The surface that the binder covered on N-(5'-phosphoribosyl)anthranilate isomerase, an enzyme from a Gammaproteobacteria bacterium, took in helices, strands, loops and the N-terminal tail. The binder was a 126-residue nanobody. Nothing was measured: all structures and binding effects were computational predictions.

Target sequence: MPTMSVVVKFCGITTVEDAIHSVDFGCNAIGLNFYEHSRRLVSLKTAEAIVRSIGNSVKTVAVFVDPEVEEVMRVVKEVRVDYLQFHGDESAAFCEQFQVPFVKAISVTEGFDFDEFSDKYRRARALMLDSSAGVDRGGTGTTFDWALWPKGAKQRIILAGGLDETNVAQAIQQTNPWAVDVASGIEKDGGPAKDAQKMEAFMNEVLRVGG

Starting nanobody: DVQLVESGGGLVQAGGSLRLSCAASGFTFSESNMYWGRQAPGKGREWVSGISPRGAFTAYASSVKGRFTISRDNAKNTLYLQMNNLKPEDTALYYCVKFDFDFPPPDDDRGVFDYWGQGTQVTVSS

Computed backbone of the complex, before any changes:
């Protein structure tokens, strides 16, 4: 089917302006980061304003790294996001308790066992494979070796880490992912604000390859 | 229920123009990305053009860029495709397309939904 078969998520949205740009450039989901050490950290007030500004035009994903239960519950209650994304070492039981669909992310390293990961998080709505590690989970600007991508996998897998307009077409062609995620690759120098020209260029490359 | 109804196709000589329309209902049109696709005889479906909810971003397949213009009227829930300088290779059934997704359970492959209309035939004679 000649369709837009690759979902696009713009992660680390910190302003209403960037959220509206995300909608205007046709992305499918945005990420709001609640990890206290992230330079893309957003307050509950700003996150609620973002969600209100975009209505149902894109899906919203709250991003956490090893949060406390209370932190997640506060976001769920006050921001009303569509999905949760757990990017740390959270157990499957931890992720499942909130009655909100979730994405589980993991950093890909040599020796990564995809079958073990996918079985452990079999309740996740999508799995994210990322190049990042440690406290700067997600958005580091580096890629992992796409030869490590689990070929033939039936799961919905989000490709993340180091993507930008110069490499996303090749990334899609090599991995055939369900979705792509981009954070730093669409930022202005010094971030976390997004660069509208980079956002547009990223979307053009995804559409060109999906055609 | 999502409904997409295309019109405006027909027979036209090479170099001519046509304007396609798509009447949309069953969803919030003004909040949706919208697309045109086409299927030439004996070929698979291909993407032609896309437009974001407020029309701020448009994109085109390389084969039609510069000749086709996508637009939308959100007050009328209508999508348009202006096709200029038509070529015989543009001969196809043209579809209005709504692309949507959700993060469904892993054992459900309905995470990405293509809604396609019935299509309107465009035939370009040499």
């Amino acid at each position: 089917m000649p369709t837009m078969s690759v979902v696009v998520k713009f992660c680390g949205i910190t302003t209403v302006e960037d959220a509206i740009h995300s909608v205007d450039f046709g992305c499918n989901a945005i990420g709001l980061n609640f990890y206290e050490h992230s330079r893309r950290l957003v307050s509950l007030k700003t996150a609620e304003a973002i969600v209100r500004s975009i209505g149902n035009s894109v899906k919203t994903v709250a991003v956490f790294v090893d949060p406390e239960v209370e932190e997640v519950m506060r976001v769920v209650k006050e921001v009303r996001v569509d999905y949760l994304q757990f990017h740390g070492d959270e157990s499957a039981a931890f992720c499942e308790q909130f009655q909100v669909p979730f994405v589980k992310a993991i950093s890909v390293t040599e020796g990564f066992d995809f079958d073990e990961f996918s079985d452990k998080y079999r309740r996740a709505r999508a799995l994210m494979l990322d190049s990042s590690a440690g406290v700067d989970r997600g958005g580091t600007g580096t890629t992992f070796d796409w030869a490590l991508w689990p070929k033939g996998a039936k799961q919905r897998i989000i490709l993340a880490g180091g993507l930008d307009e110069t490499n996303v077409a090749q990334a899609i062609q090599q991995t055939n992912p369900w979705a792509v995620d981009v954070a730093s690759g669409i930022e202005k120098d010094g971030g976390p604000a997004k660069d509208a020209q980079k956002m547009e260029a990223f979307m053009n490359e995804v559409l060109r390859v999906g055609g | 229920d999502v409904q997409l109804v295309e019109s405006g196709g027909g027979l036209v000589q090479a170099g001519g123009s046509l304007r396609l329309s798509c009447a949309a209902s069953g969803f919030t049109f003004s909040e949706s990305n919208m697309y045109w696709g086409r299927q030439a005889p004996g070929k698979g479906r291909e993407w032609v053009s896309g437009i974001s909810p407020r029309g701020a971003f448009t994109a085109y397949a390389s084969s039609v860029k510069g000749r086709f213009t996508i637009s939308r009227d959100n007050a009328k829930n209508t999508l348009y495709l202006q096709m200029n300088n038509l070529k015989p290779e543009d001969t196809a059934l043209y579809y209005c397309v709504k692309f949507d997704f959700d993060f469904p359970p892993p054992d459900d492959d309905r995470g990405v939904f293509d809604y396609w209309g019935q299509g309107t035939q465009v035939t370009v004679s040499s």

Numbering ran sequentially along each chain, without an antibody scheme. Every mutation was in the binder, and each mutant was built on the running best, initially the starting design.

With E31→R in CDR1 and S52→F in CDR2, predicted binding fell sharply. E31 had hydrogen-bonded to the backbone of target N56, and S52 to that of target D24. The mutant could not be placed reliably, so its contacts were uncertain, and neither mutation could be singled out.

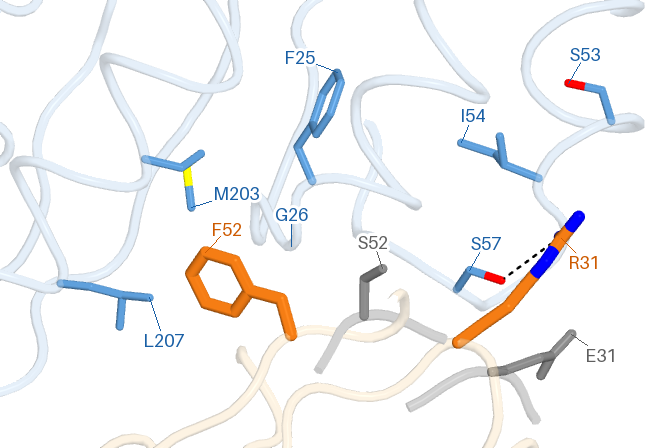
E31→R and S52→F near target F25, G26 and S57, with old side chains gray, new ones orange and target residues blue. In every panel, a dashed line is a polar contact in that particular model; only those that persist from model to model count as bonds in the text.

Following F57→Y in CDR2 and F99→L in CDR3, the complex showed impaired binding in the prediction. F57 had lain against target F25, E200, M203, N204 and L207. Tyrosine added a hydrogen bond to N204 but lost E200. L99 still touched target M4, while the binder's framework residue W47 lost target L207. Either mutation could have been responsible.

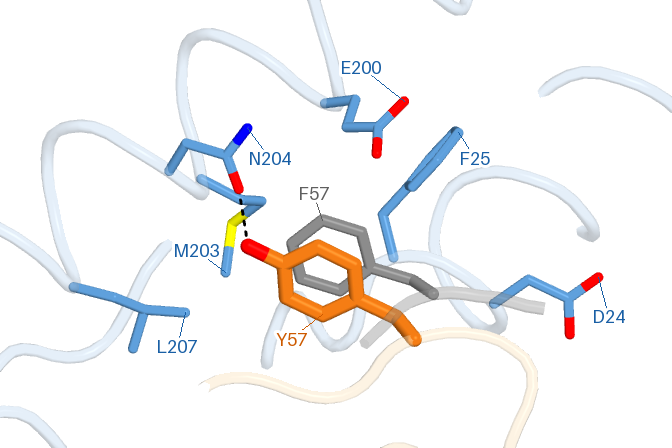
F57→Y beside target F25, E200, M203, N204 and L207.

The E31→G variant seemed, by computation, to bind less strongly than the running best. Glycine gave up the hydrogen bond to target N56 and only grazed that loop, and binder Y35 and F99 lost target M4. A side chain reaching the loop probably helped steady the binder.

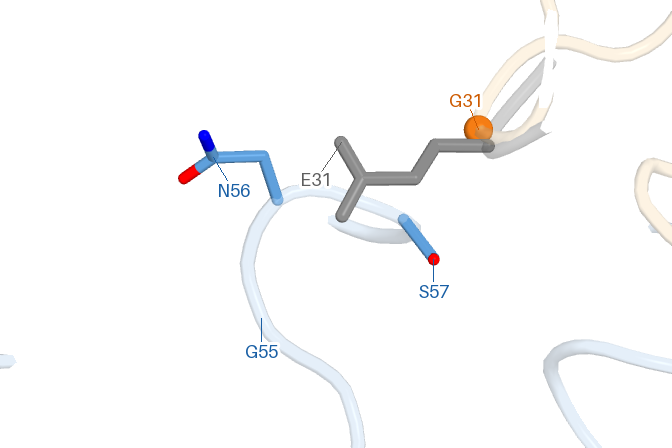
E31→G beside target G55, N56 and S57.

Introducing P104→G and V112→I in CDR3 raised predicted binding. Proline had rested against target R156, whereas glycine made backbone hydrogen bonds to target R125 and R156, plausibly because it was more flexible and, unlike proline, had an amide hydrogen. The larger isoleucine kept valine's contact with target W178 and also reached S5 and V7. The credit could not be divided, and both were carried forward.

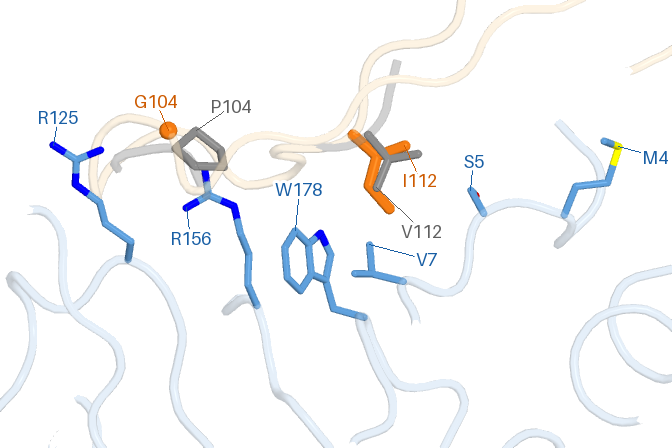
P104→G and V112→I among target S5, V7, R125, R156 and W178.

F103→L in CDR3 pushed predicted binding upward. Leucine kept the backbone hydrogen bonds to target Y83 and R125 and the packing against those residues and W178, while trading target V103 for R156. Binder F101 also gained contact with Y83. The smaller side chain may have let the loop settle better, and it joined the running best.

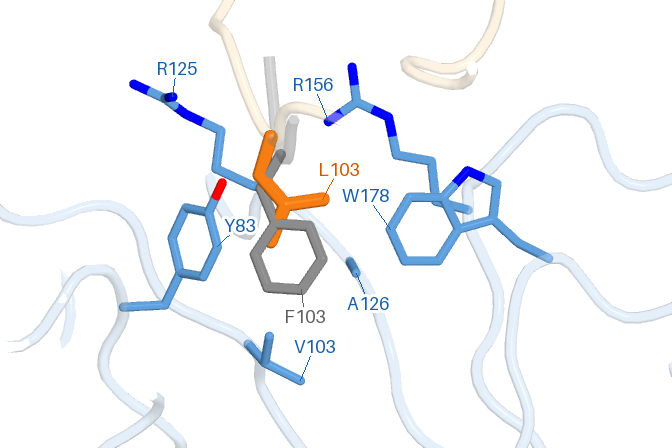
F103→L among target Y83, V103, R125, R156 and W178.

The pair A56→V in CDR2 and D114→M in CDR3, compared with the running best, was predicted to enhance affinity. Valine lay against target D24, as alanine had, and neighboring binder F57 gained a backbone-to-backbone hydrogen bond with D24. Aspartate had touched target T3, whereas methionine packed against target M4, which binder Y35 also contacted again. A nonpolar partner plausibly suited M4, though neither mutation was tested alone. Both were kept.

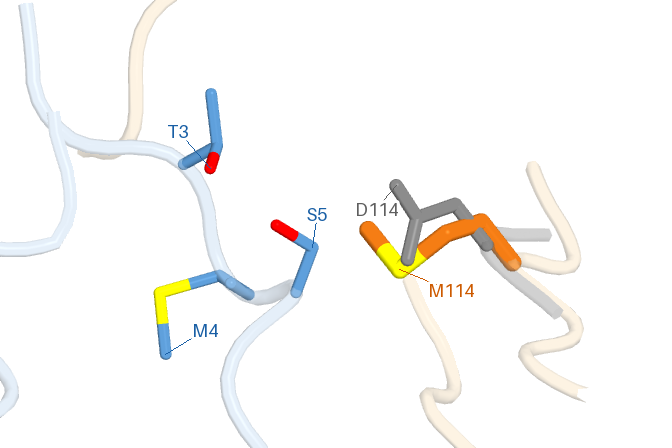
D114→M beside target T3, M4 and S5.

What happened with N33→H in CDR1 was that predicted binding went down. Asparagine had hydrogen-bonded to the backbone of target G26; histidine still touched G26 but bonded to the backbone of C27. Binder W47, S52 and F99 lost packing against target L207, D24 and S5, respectively, suggesting that the ring disturbed the surrounding fit.

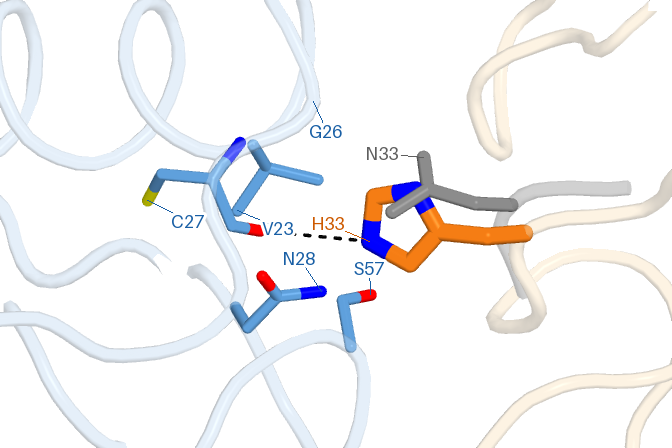
N33→H near target G26, C27 and N28.

Following S52→F and the CDR3 mutation F101→I, modelled binding was severely impaired. F52 spread over target D24, F25 and G26 without serine's hydrogen bond, and binder F57 lost its bond to D24 and its hold on target M203 and N204. I101 kept target V7 and K59, but not N28, Y83 or W178, which the aromatic ring had reached. Crowding at one site and underfilling at the other could both have contributed.

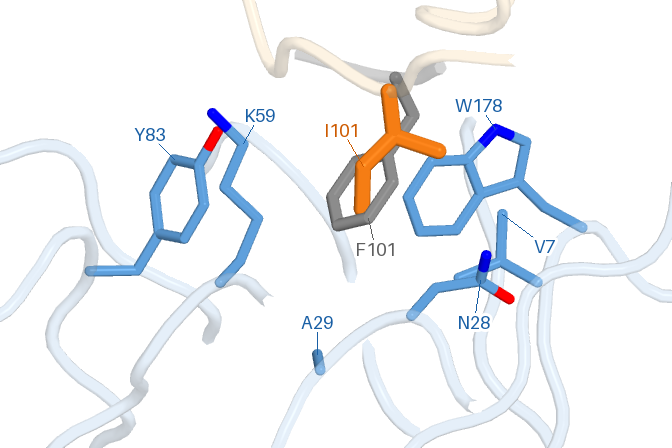
F101→I among target V7, N28, K59, Y83 and W178.

The S52→L variant appeared in the prediction to bind far less strongly than the running best. Leucine could not make serine's hydrogen bond to target D24 and met V23 instead. The binder shifted, and its E31 came away from target N56 and S57. This single mutation, together with both phenylalanine mutants, suggested that position 52 needed a small polar side chain.

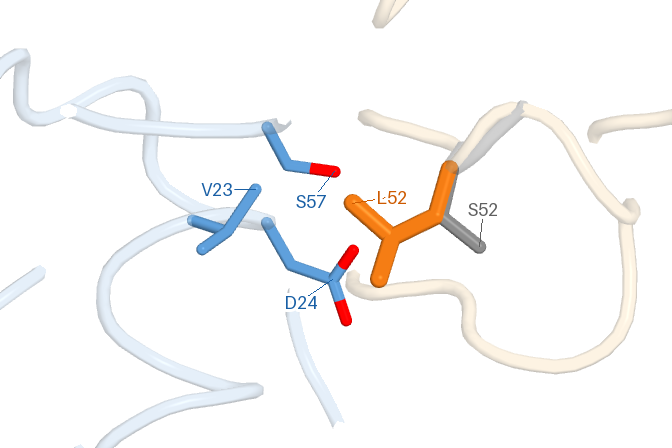
S52→L near target V23, D24 and S57, with the old binder laid onto the new pose.

Introducing V56→G and I112→T lowered predicted binding. Glycine scarcely reached target D24, and the backbone bond from binder F57 to D24 disappeared. Threonine hydrogen-bonded to target W178 but gave up isoleucine's packing against it and S5. Both mutations removed nonpolar bulk, a likely cost that could not be apportioned between them.

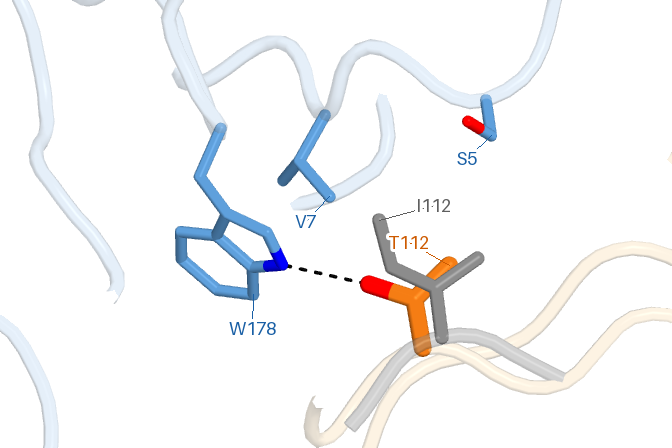
I112→T beside target S5, V7 and W178.

F57→Y, now alone, left predicted binding basically where it was. Tyrosine kept the ring's packing and added hydrogen bonds to target N204, but the backbone bond to target D24 was lost, as was binder M114's contact with target M4. Gains and losses perhaps cancelled, and F57 stayed. This cast suspicion on F99→L in the earlier pair, although the background had since changed.

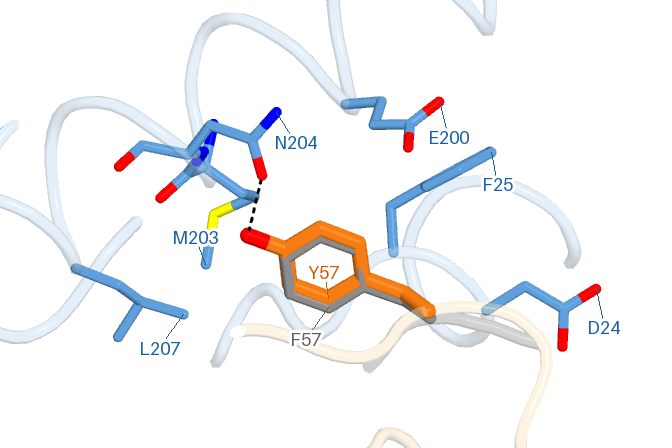
F57→Y among target D24, F25, N204 and L207.

F57→Y with L103→F, compared with the running best, was predicted to reduce affinity. Tyrosine again bonded to target N204, this time keeping the D24 bond. Phenylalanine regained target V103 but lacked leucine's backbone hydrogen bond to target Y83. Since F57→Y alone had been about neutral, L103→F was the likely cause, consistent with the earlier gain from leucine.

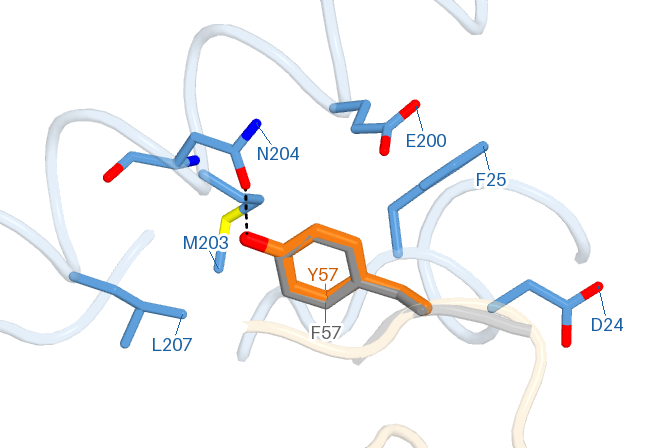
F57→Y beside target D24, F25, M203 and N204.

With Y35→W in CDR1 and L103→I, computed binding went down. Tyrosine had packed against target M4; tryptophan only brushed target S5 and L207, and binder W47 and M114 lost M4 too. Isoleucine preserved leucine's contacts and added target R156. The contacts thus pointed toward disruption around M4, but did not clear L103→I.

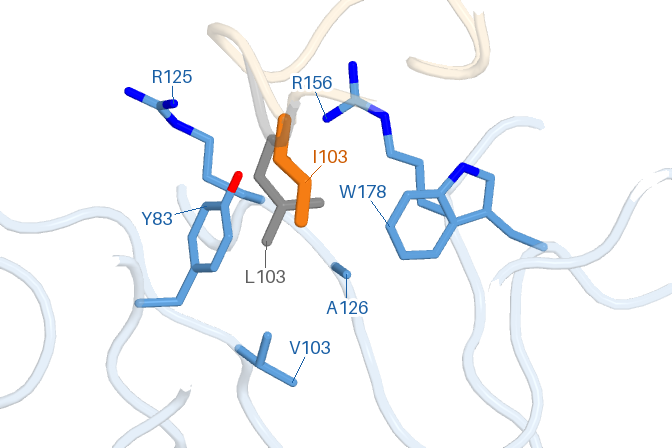
L103→I among target Y83, R125, R156 and W178.

Following E31→D and the CDR3 mutation R110→E, the complex showed essentially unchanged predicted binding. Aspartate stayed against target N56 and S57, hydrogen-bonding to S57 in place of N56. Position 110 bonded to target R156 and W178 through its backbone both before and after, which probably explained why reversing its charge was tolerated. Neither mutation was adopted.

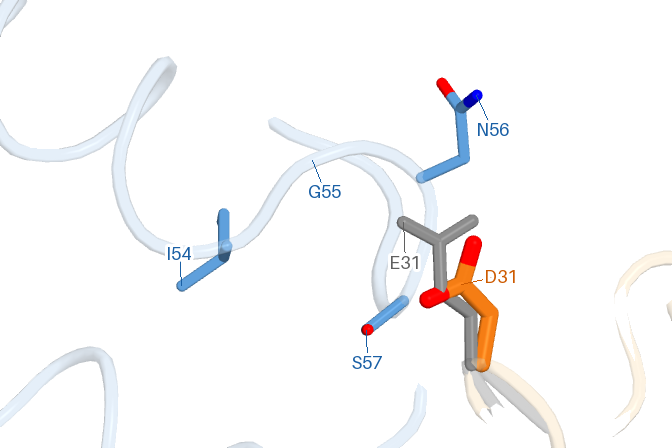
E31→D beside target G55, N56 and S57.

The variant with E31→T and F57→N seemed, in the model, to bind much less strongly than the running best. Threonine left target N56 and S57 for V23. Asparagine retained only target N204 from the ring's broad patch and lost the backbone bond to target D24. Two anchors were apparently weakened together, so neither took sole blame.

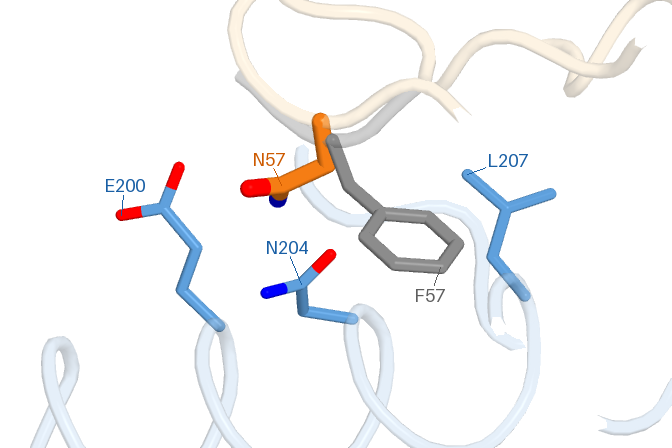
F57→N near target E200, N204 and L207, with the old binder laid onto the new pose.

The overall best design carried A56→V, F103→L, P104→G, V112→I and D114→M. It was predicted to bind far better than the starting nanobody, with a confidently modelled interface.

Final nanobody: DVQLVESGGGLVQAGGSLRLSCAASGFTFSESNMYWGRQAPGKGREWVSGISPRGVFTAYASSVKGRFTISRDNAKNTLYLQMNNLKPEDTALYYCVKFDFDLGPPDDDRGIFMYWGQGTQVTVSS

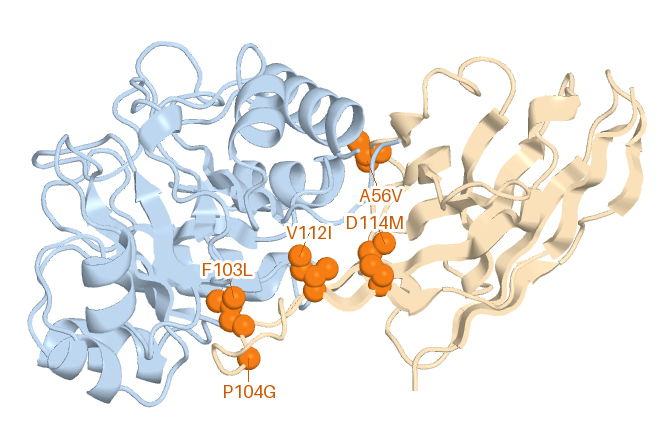
The final complex, with the target pale blue, the binder pale orange and side chains differing from the start as orange spheres.

On the helical side of this target, the predictions favored a small hydrogen-bonding serine at binder position 52 against target D24, and an aromatic ring at 57 over target F25, M203 and L207. Binder R54's salt bridge to D24 remained but was never tested. In CDR1 they favored an acidic residue at 31 reaching target N56 and S57, and asparagine at 33 against target G26.

In CDR3 they favored leucine at 103 against target Y83, R125 and W178. Evidence from paired mutations also supported phenylalanine at 101, glycine at 104, and nonpolar side chains at 112 and 114 against target W178 and M4, along with Y35 and V56 in the other loops. Above all, the predictions argued against bulk at 52. They also disfavored histidine at 33, glycine at 31, and mutants that traded nonpolar packing for small or polar side chains, even when a new hydrogen bond appeared.